Side-chain replacements in a nanobody directed at an ant twitching motility protein

The target is a twitching motility protein from Formicidae, or possibly one domain of it, with the sequence: MSKEIETKIVVSAELRKLLIEQSTAIATLKRVLINFKKLPKTNQTLPKITGRLTNLEDQWKTCQALHVRILQTVTAEEEKTIPYLVEEEFFTAEDAYLEAADYIRDEIG

The starting binder is a nanobody of 115 residues, with the sequence: QVQLQESGGGLVQAGGSLRLSCAASGSISSISLMTWYRQAPGKQREWVATMLSNGGTTYASSVEGRFTLSRDNAKNTVYLQMNSLKPEDTAVYYCNLQQRRSRYWGQGTQVTVSS

In silico complex, binder last:
């Protein structure tokens, strides 16, 4: 078994902190829909649905702001190699946001 | 494959305006992030502004209020309107397009602001 398969990317301390913050923010964003679906139908009142949607929007704004800070910080070499950018994690987060927003808005209906 | 062509740079007196264009050609996907960077002689590349995929914009504090991003989807072009230009805005301006699975850079366009 070779450690080269799990190669760690070496990045600046500032970029590493931002990537960790973004990973946490994206995980929180993805949990919004999961947690919404756990609400019993009797608890899906307009104020609660609206509150969950507001929280989703706030989490998405946080993800967007962190993405821009990552773009500010990344060097040319890091841009080509870090998994966050290479694997398109921001666009995957956007897909998760859109899915959650569509679902929660439909429940207001 | 996408090619980016910056244009609109030039020489302008302080207080003047320029509009930079970044025209994209080739296989353009629907979701794109467009970022302008600049690099002055002897300095590191500086982030200027980003247009997010939903059309939202964000700017460096040094240019906020003076620079404005806009886009024309029919022409696949993003514009950077630069007003109230200062000598410290002198730099080569580069556009960057980030799409799923790819990132592209333009060749740069020179902006020179004389005092």
């Amino acid at each position: 078994m070779s450690k080269e398969i799990e190669t760690k990317i070496v990045v600046s301390a500032e970029l590493r902190k931002l990537l960790i913050e973004q990973s946490t923010a994206i995980a929180t964003l993805k949990r919004v829909l999961i947690n919404f679906k756990k609400l019993p139908k009797t608890n899906q009142t307009l104020p609660k649905i609206t509150g969950r949607l507001t929280n989703l929007e706030d989490q998405w704004k946080t993800c967007q702001a962190l993405h821009v800070r990552i773009l500010q910080t990344v060097t040319a070499e890091e841009e080509k190699t870090i998994p966050y950018l290479v694997e398109e994690e921001f666009f995957t987060a956007e897909d998760a946001y859109l899915e959650a927003a569509d679902y929660i808005r439909d429940e207001i209906g | 494959q996408v090619q980016l062509q910056e244009s609109g740079g030039g020489l302008v007196q302080a207080g003047g305006s320029l509009r930079l264009s970044c025209a994209a050609s080739g296989s353009i996907s629907s979701i794109s992030l467009m970022t302008w960077y600049r690099q002055a002689p002897g300095k590191q590349r500086e982030w200027v502004a980003t247009m997010l995929s939903n059309g939202g914009t964000t700017y460096a504090s040094s240019v906020e209020g003076r620079f404005t991003l806009s886009r024309d989807n029919a022409k696949n072009t993003v514009y950077l309107q630069m007003n109230s230009l200062k000598p410290e805005d002198t730099a080569v301006y580069y556009c960057n397009l980030q799409q799923r699975r790819s990132r592209y850079w333009g060749q740069g366009t020179q902006v020179t602001v004389s005092s």

The site is largely helical. The target's Q64, H67, V68, L71 and Q72 lie along one helical stretch, and its aromatic F90 and F91 along another, with the acidic E79, E88, E94 and D95 nearby. The nanobody meets this surface with all three CDR loops and part of its framework. Residues are numbered sequentially along each chain, not by an antibody convention.

All structures here are computed, and every statement about binding rests on a prediction, with nothing measured. Each trial makes one or more replacements in the best design so far, called the parent, and is compared with it.

In the first trial, the predicted outcome for L33P is a loss of binding. The binder's L33, in CDR1, rests against the target's H67, F90 and F91, whereas the proline variant cannot be placed reliably on the target. Proline has less reach than leucine and constrains the backbone, and either could spoil the fit to this aromatic patch. Leucine stays.

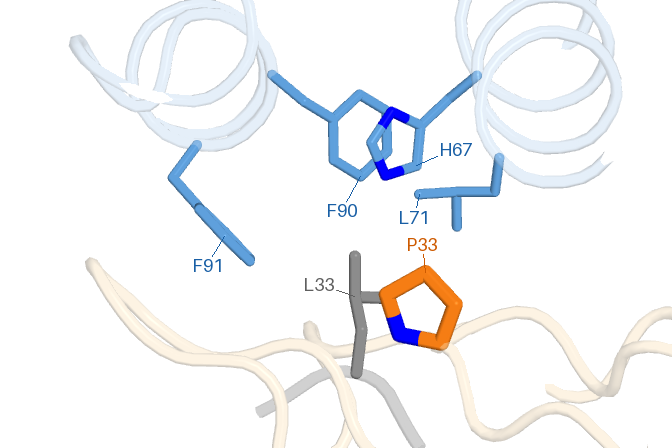
L33P is shown near H67, L71, F90 and F91, with the old side chain in gray, the new one in orange and target residues in blue. In every panel, a dashed line is a polar contact in that particular model; the discussion ignores those that don't recur across predictions.

According to the prediction, the L52F variant binds about as well as the parent. In CDR2, leucine touches only the target's Q64, while phenylalanine also reaches V68 and F90. The ring finds room and suitable nonpolar neighbours, but the broader contact brings no clear advantage, and the parent is retained.

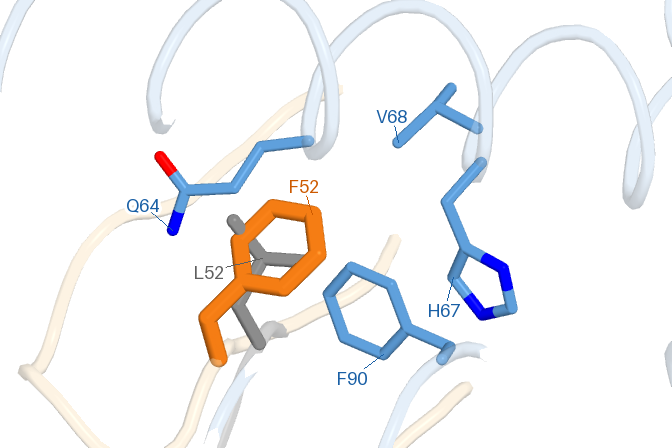
L52F is shown with the target's Q64, H67, V68 and F90.

With L33R and L52V together, predicted binding worsens. No dependable bound arrangement emerges, so the pair is dropped. Arginine brings a charge to the position that faced H67, F90 and F91, and valine shortens the side chain that met Q64. The charge seems poorly suited to that patch, though the two effects cannot be separated.

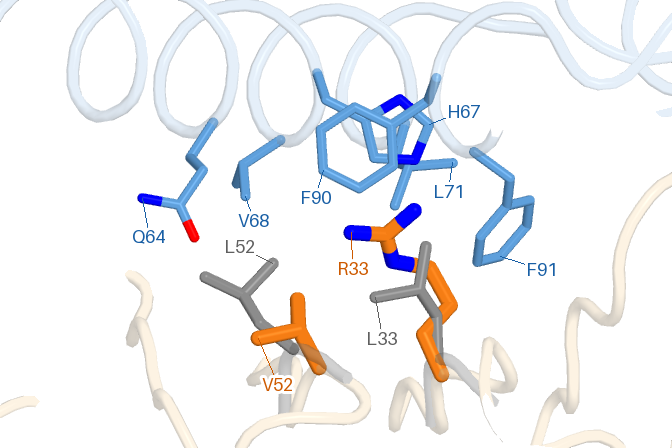
L33R and L52V, laid onto the earlier design's pose, are shown with the target's Q64, H67, V68, L71, F90 and F91.

The computed outcome for L52F, G56S and R103K, set against the parent, is a large gain. F52 again spans the target's Q64, V68 and F90, and S56 grazes Q64 where glycine had no stable contact. In CDR3, K103 keeps the salt bridge to E79 but gives up arginine's contact with L85 and its hydrogen bonds to the target backbone. Meanwhile the binder's unchanged S32 comes to lie against F91 and hydrogen bonds to E94. Since L52F alone made little difference, the combination may seat the loops better, but no single replacement can take the credit. All three pass into the new parent.

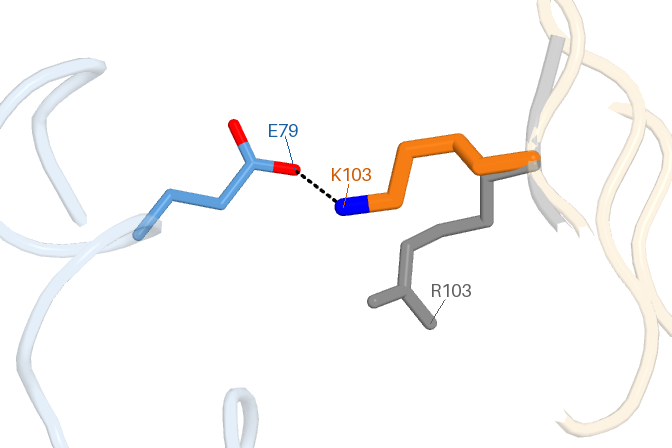
R103K is shown with the target's E79, with the old binder laid onto the new pose.

The variant carrying F52L, S56D and R100S is predicted to bind far worse than the parent. It has no reliable placement and is discarded. The binder's R100, in CDR3, had rested on the target's F91, hydrogen bonded to its backbone and paired with D95, a span too long for serine. The variant also withdraws the ring from V68 and F90 and puts a negative charge near Q64, so several causes are possible.

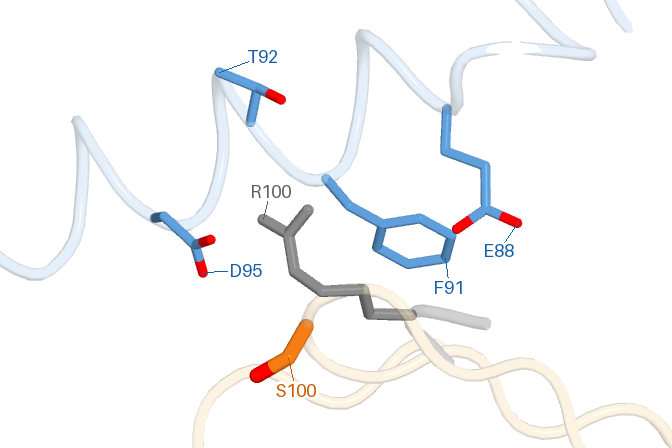
R100S is shown with the target's E88, F91, T92 and D95.

When S32L, L33G and S102K are combined, modelled binding falls sharply. Again the binder finds no convincing position. Leucine cannot reproduce the hydrogen bond from S32 to the target's E94, and glycine removes the side chain that covered H67, F90 and F91. S102 had only brushed E88, which makes the CDR1 changes the likelier cause, although none is tested alone. The parent stands.

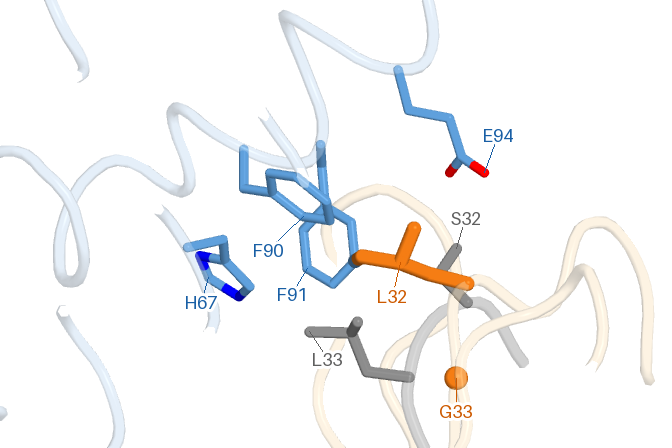
S32L and L33G are shown with the target's H67, F90, F91 and E94.

For S53T, N54G and R100M, the predicted result is a large loss. The model offers no trustworthy complex, and none of the three is kept. Threonine adds a branch to the CDR2 serine that bonds to the target's E94, and glycine removes a faint contact with Q64 while loosening the backbone. Methionine is long enough to lie along F91 but cannot pair with D95. Which change matters most is unresolved.

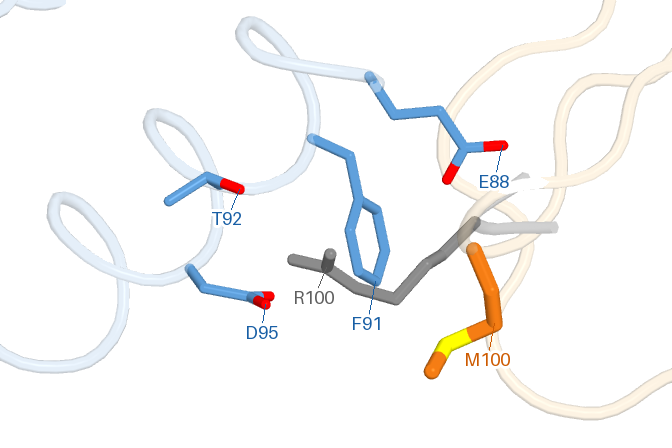
R100M is shown with the target's E88, F91, T92 and D95.

By prediction, the S32Y and F52L variant binds much less well than the parent. Y32 makes no lasting contact, whereas serine met the target's F91 and E94, and L52 falls back to touching only Q64. The binder's S53 also loses its hydrogen bond to E94, against which I31 now rests. Exchanging polar partners for a hydrocarbon probably serves that carboxylate poorly, and the nonpolar contact shrinks as well. Both replacements are set aside.

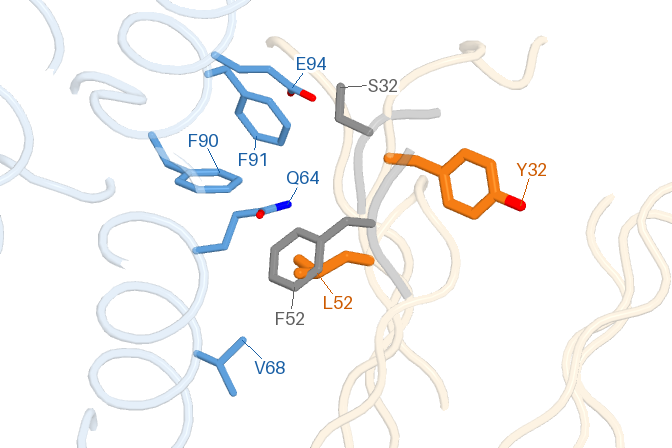
F52L and S32Y are shown with the target's Q64, V68, F90, F91 and E94.

With S53A and S102G, computed binding weakens. Alanine lacks the hydroxyl that bonded to the target's E94, and glycine gives up a marginal contact with E88. The binder's S32 also leaves F91 and E94, while I31 settles against E94 and L98. As in the preceding trial, E94 loses its hydrogen bonds from both serines, which suggests that they help position the loops. The parent is unchanged.

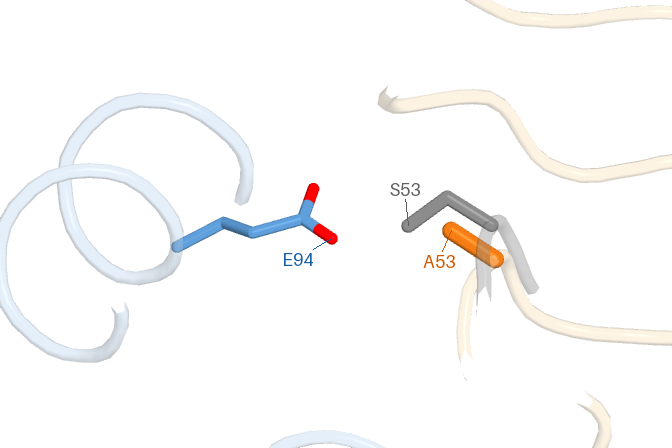
S53A is shown with the target's E94.

The predicted outcome for R101K, with the parent as the point of comparison, is a loss. This CDR3 residue hydrogen bonds to the target's E88 through its own backbone, and lysine preserves both that bond and the positive charge. The visible difference lies in CDR1, where S32 loses F91 and E94. The local contacts do not explain how a conservative replacement has this effect, and arginine is retained.

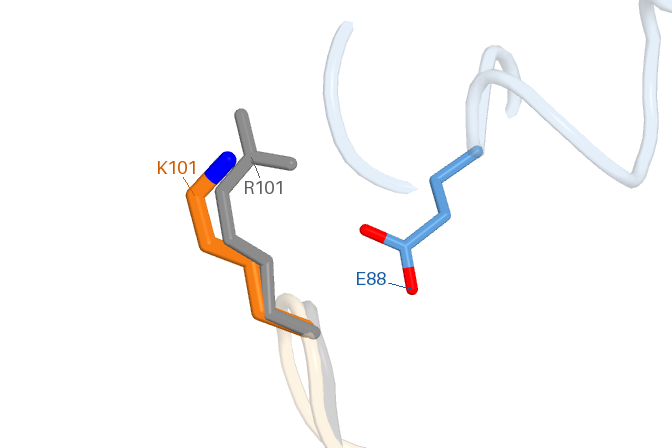
R101K is shown with the target's E88.

According to the prediction, the S32R variant binds far better than the parent. Serine touched the target's F91 and hydrogen bonded to E94. Arginine still rests on F91, adds a hydrogen bond to its backbone and forms salt bridges with E94 and D95. A long, flexible side chain with a positive tip suits an aromatic ring bordered by acids, which may explain why it serves where tyrosine made no stable contact. The gain belongs to this replacement alone, and the variant becomes the parent.

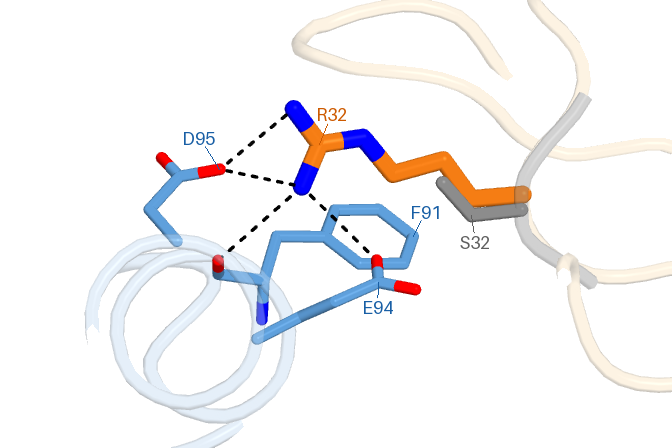
S32R is shown with the target's F91, E94 and D95.

When N54D and T58N are introduced in CDR2, predicted binding improves. N54 only skimmed the target's Q64, whereas D54 hydrogen bonds to it and forms a salt bridge with K61. N58 lies against V68 much as threonine did. The new charge pair is the more evident explanation, since this edge of the site offers a basic partner, but neither replacement is tested separately. Both are carried forward.

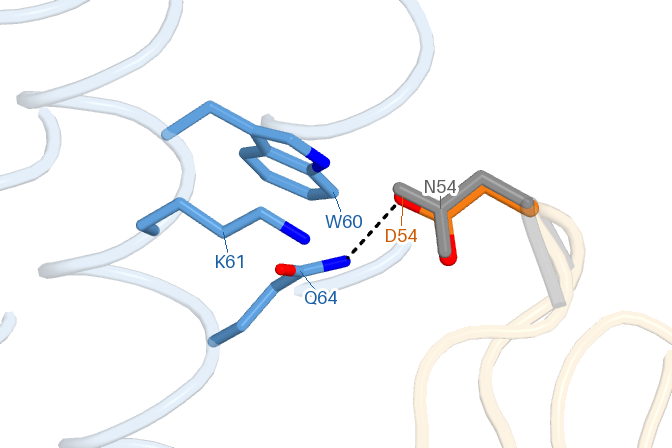
N54D is shown with the target's W60, K61 and Q64.

The modelled outcome for L33Y is a large loss. Tyrosine keeps leucine's contacts with the target's H67, F90 and F91 and adds a hydrogen bond to H67, while the binder's S56 gains one to Q64. However, R32 loses its bond to the F91 backbone, and the framework residue R45 leaves A76. The larger ring may shift the binder enough to outweigh the added bonds. Leucine remains.

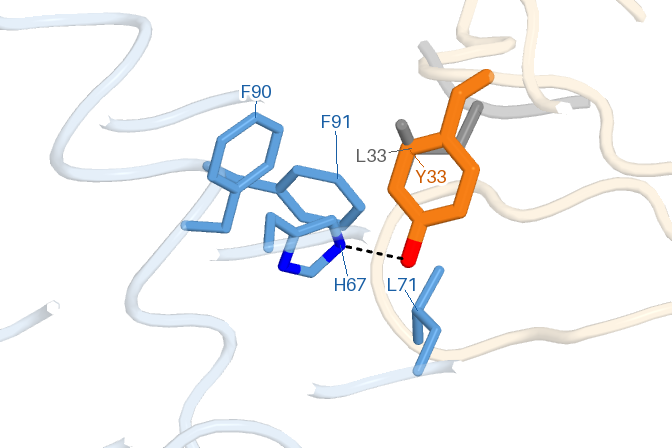
L33Y is shown with the target's H67, L71, F90 and F91.

The S56T and R100W variant is predicted to bind much as the parent does. T56 lacks serine's faint contacts with the target's K61 and Q64. R100 in this parent pairs with E88 and D95, hydrogen bonds to T92 and rests on F91, whereas tryptophan simply lies against E88 and F91. Its broad ring may compensate for the missing polar bonds, so a charge here appears dispensable in this setting. Without a gain, the parent is kept.

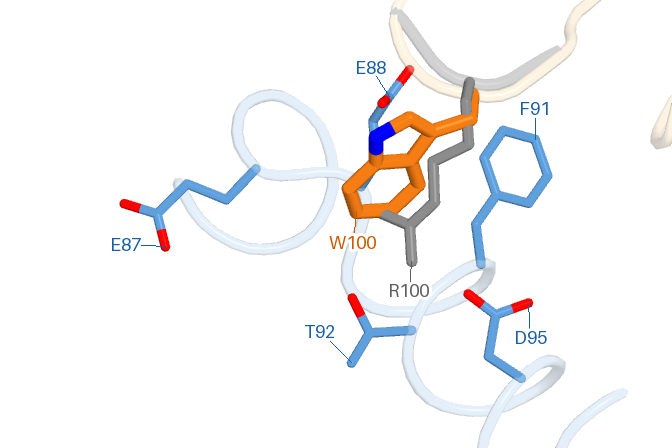
R100W is shown with the target's E87, E88, F91, T92 and D95.

With L33F, Q99N and R100P, computed binding declines. F33 meets the same target residues as leucine, and N99 remains at the fringe of E88 and F91. P100 retains contact with F91 but none of arginine's polar bonds, and it lacks tryptophan's breadth. CDR2 gains contacts with W60, Q64 and H67, yet the binder's R45 leaves A76, as it did with L33Y. Either the ring or the proline could be responsible, and the variant is dropped.

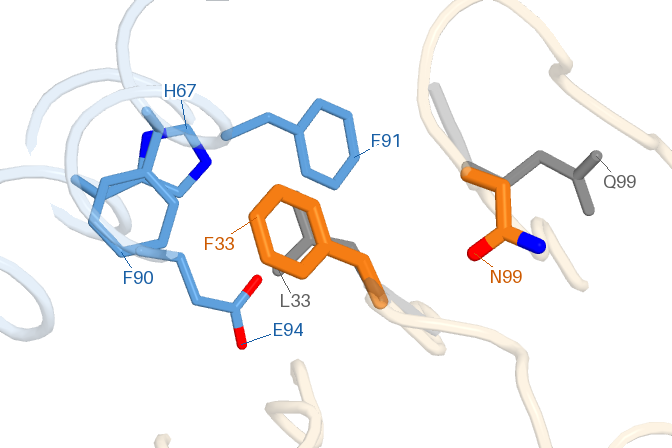
L33F and Q99N are shown with the target's H67, F90, F91 and E94.

For L33I, R100G and R101Y, the prediction is a large loss against the parent. Isoleucine holds the target's F90 and F91 but no longer reaches H67. G100 scarcely meets F91 and loses the bonds to E88, T92 and D95, while Y101 leans on E88 without the former backbone hydrogen bond. Contact thins in both CDR1 and CDR3, which plausibly accounts for the result. None is adopted.

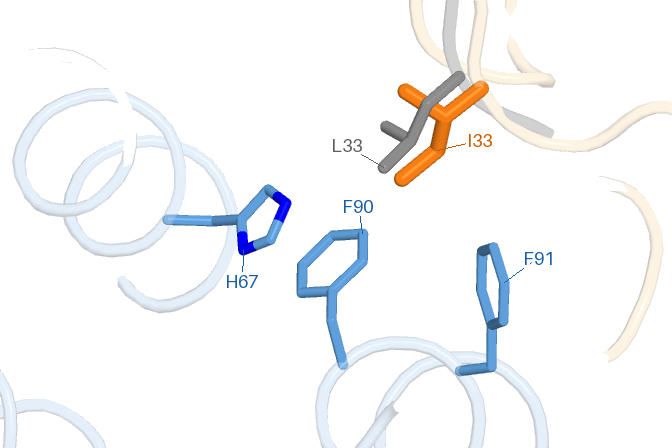
L33I is shown with the target's H67, F90 and F91.

According to the prediction, the L33P and K103E variant binds far worse than the parent. It cannot be positioned with confidence. Proline again displaces leucine from H67, F90 and F91, and glutamate puts a negative charge where lysine paired with the target's E79. Repulsion is plausible, but L33P already unsettled the starting complex by itself, so the share due to K103E is unknown. The parent is retained.

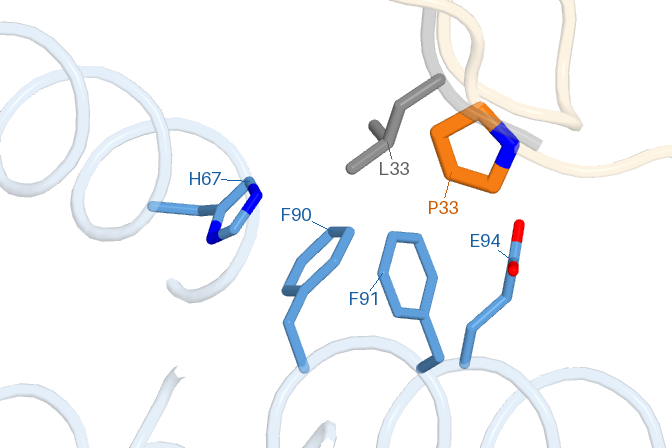
L33P is shown with the target's H67, F90, F91 and E94.

With F52Y, predicted binding worsens greatly. Tyrosine still touches the target's Q64 and F90 and hydrogen bonds to the Q64 backbone, but it loses V68. The binder's D54 also loses its bond to Q64, and in the framework W47 leaves L71 and R45 leaves A76. Accommodating the added hydroxyl appears to disturb contacts well beyond the ring. Phenylalanine stays.

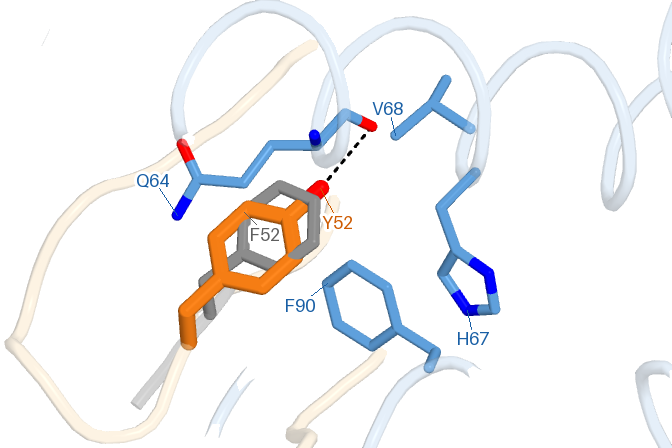
F52Y is shown with the target's Q64, H67, V68 and F90.

The best design overall carries S32R, L52F, N54D, G56S, T58N and R103K. It has a confidently modelled interface and is predicted to bind far better than the starting nanobody. Its sequence is: QVQLQESGGGLVQAGGSLRLSCAASGSISSIRLMTWYRQAPGKQREWVATMFSDGSTNYASSVEGRFTLSRDNAKNTVYLQMNSLKPEDTAVYYCNLQQRRSKYWGQGTQVTVSS

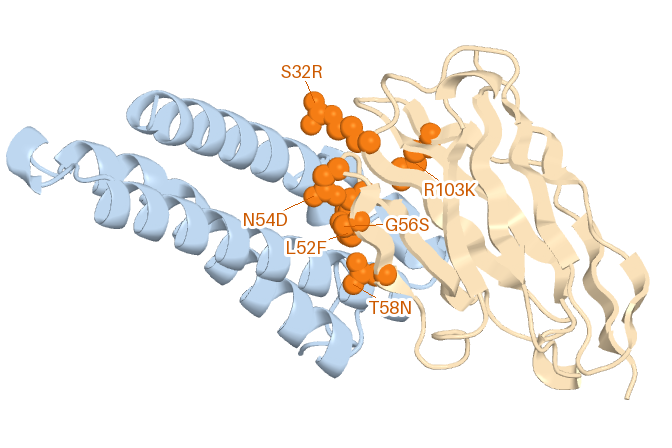
The final complex is shown with the target in pale blue, the binder in pale orange and the side chains that differ from the start as orange spheres.

The predictions favor a binder with a closely fitted nonpolar centre and complementary charges around it. At the centre, they favor leucine at position 33, against the target's H67, F90 and F91, and phenylalanine at 52, against Q64, V68 and F90, although the latter brings no gain alone. The binder's W47, T50 and N58 extend the contact over V68, with W47 also covering L71 and Q72.

Toward the acidic side, the clearest preference is for arginine at 32, which lies on F91 and reaches E94 and D95. Serine at 53 supplies a hydrogen bond to E94, and arginine at 101 is preferred even to lysine. Position 100 appears to need a large side chain against F91, with arginine retained and tryptophan tolerated alongside S56T. The binder's K103 and R45 pair with the target's E79, while at the basic K61 the favored design presents aspartate from position 54.

The predictions weigh against tyrosine at 33 or 52, even though it adds a hydrogen bond at either position, and against proline at 33. Less certainly, because the replacements come in groups, they also disfavor other departures from leucine at 33, small residues at 100, a negative charge facing E79 and the removal of polar partners from E94.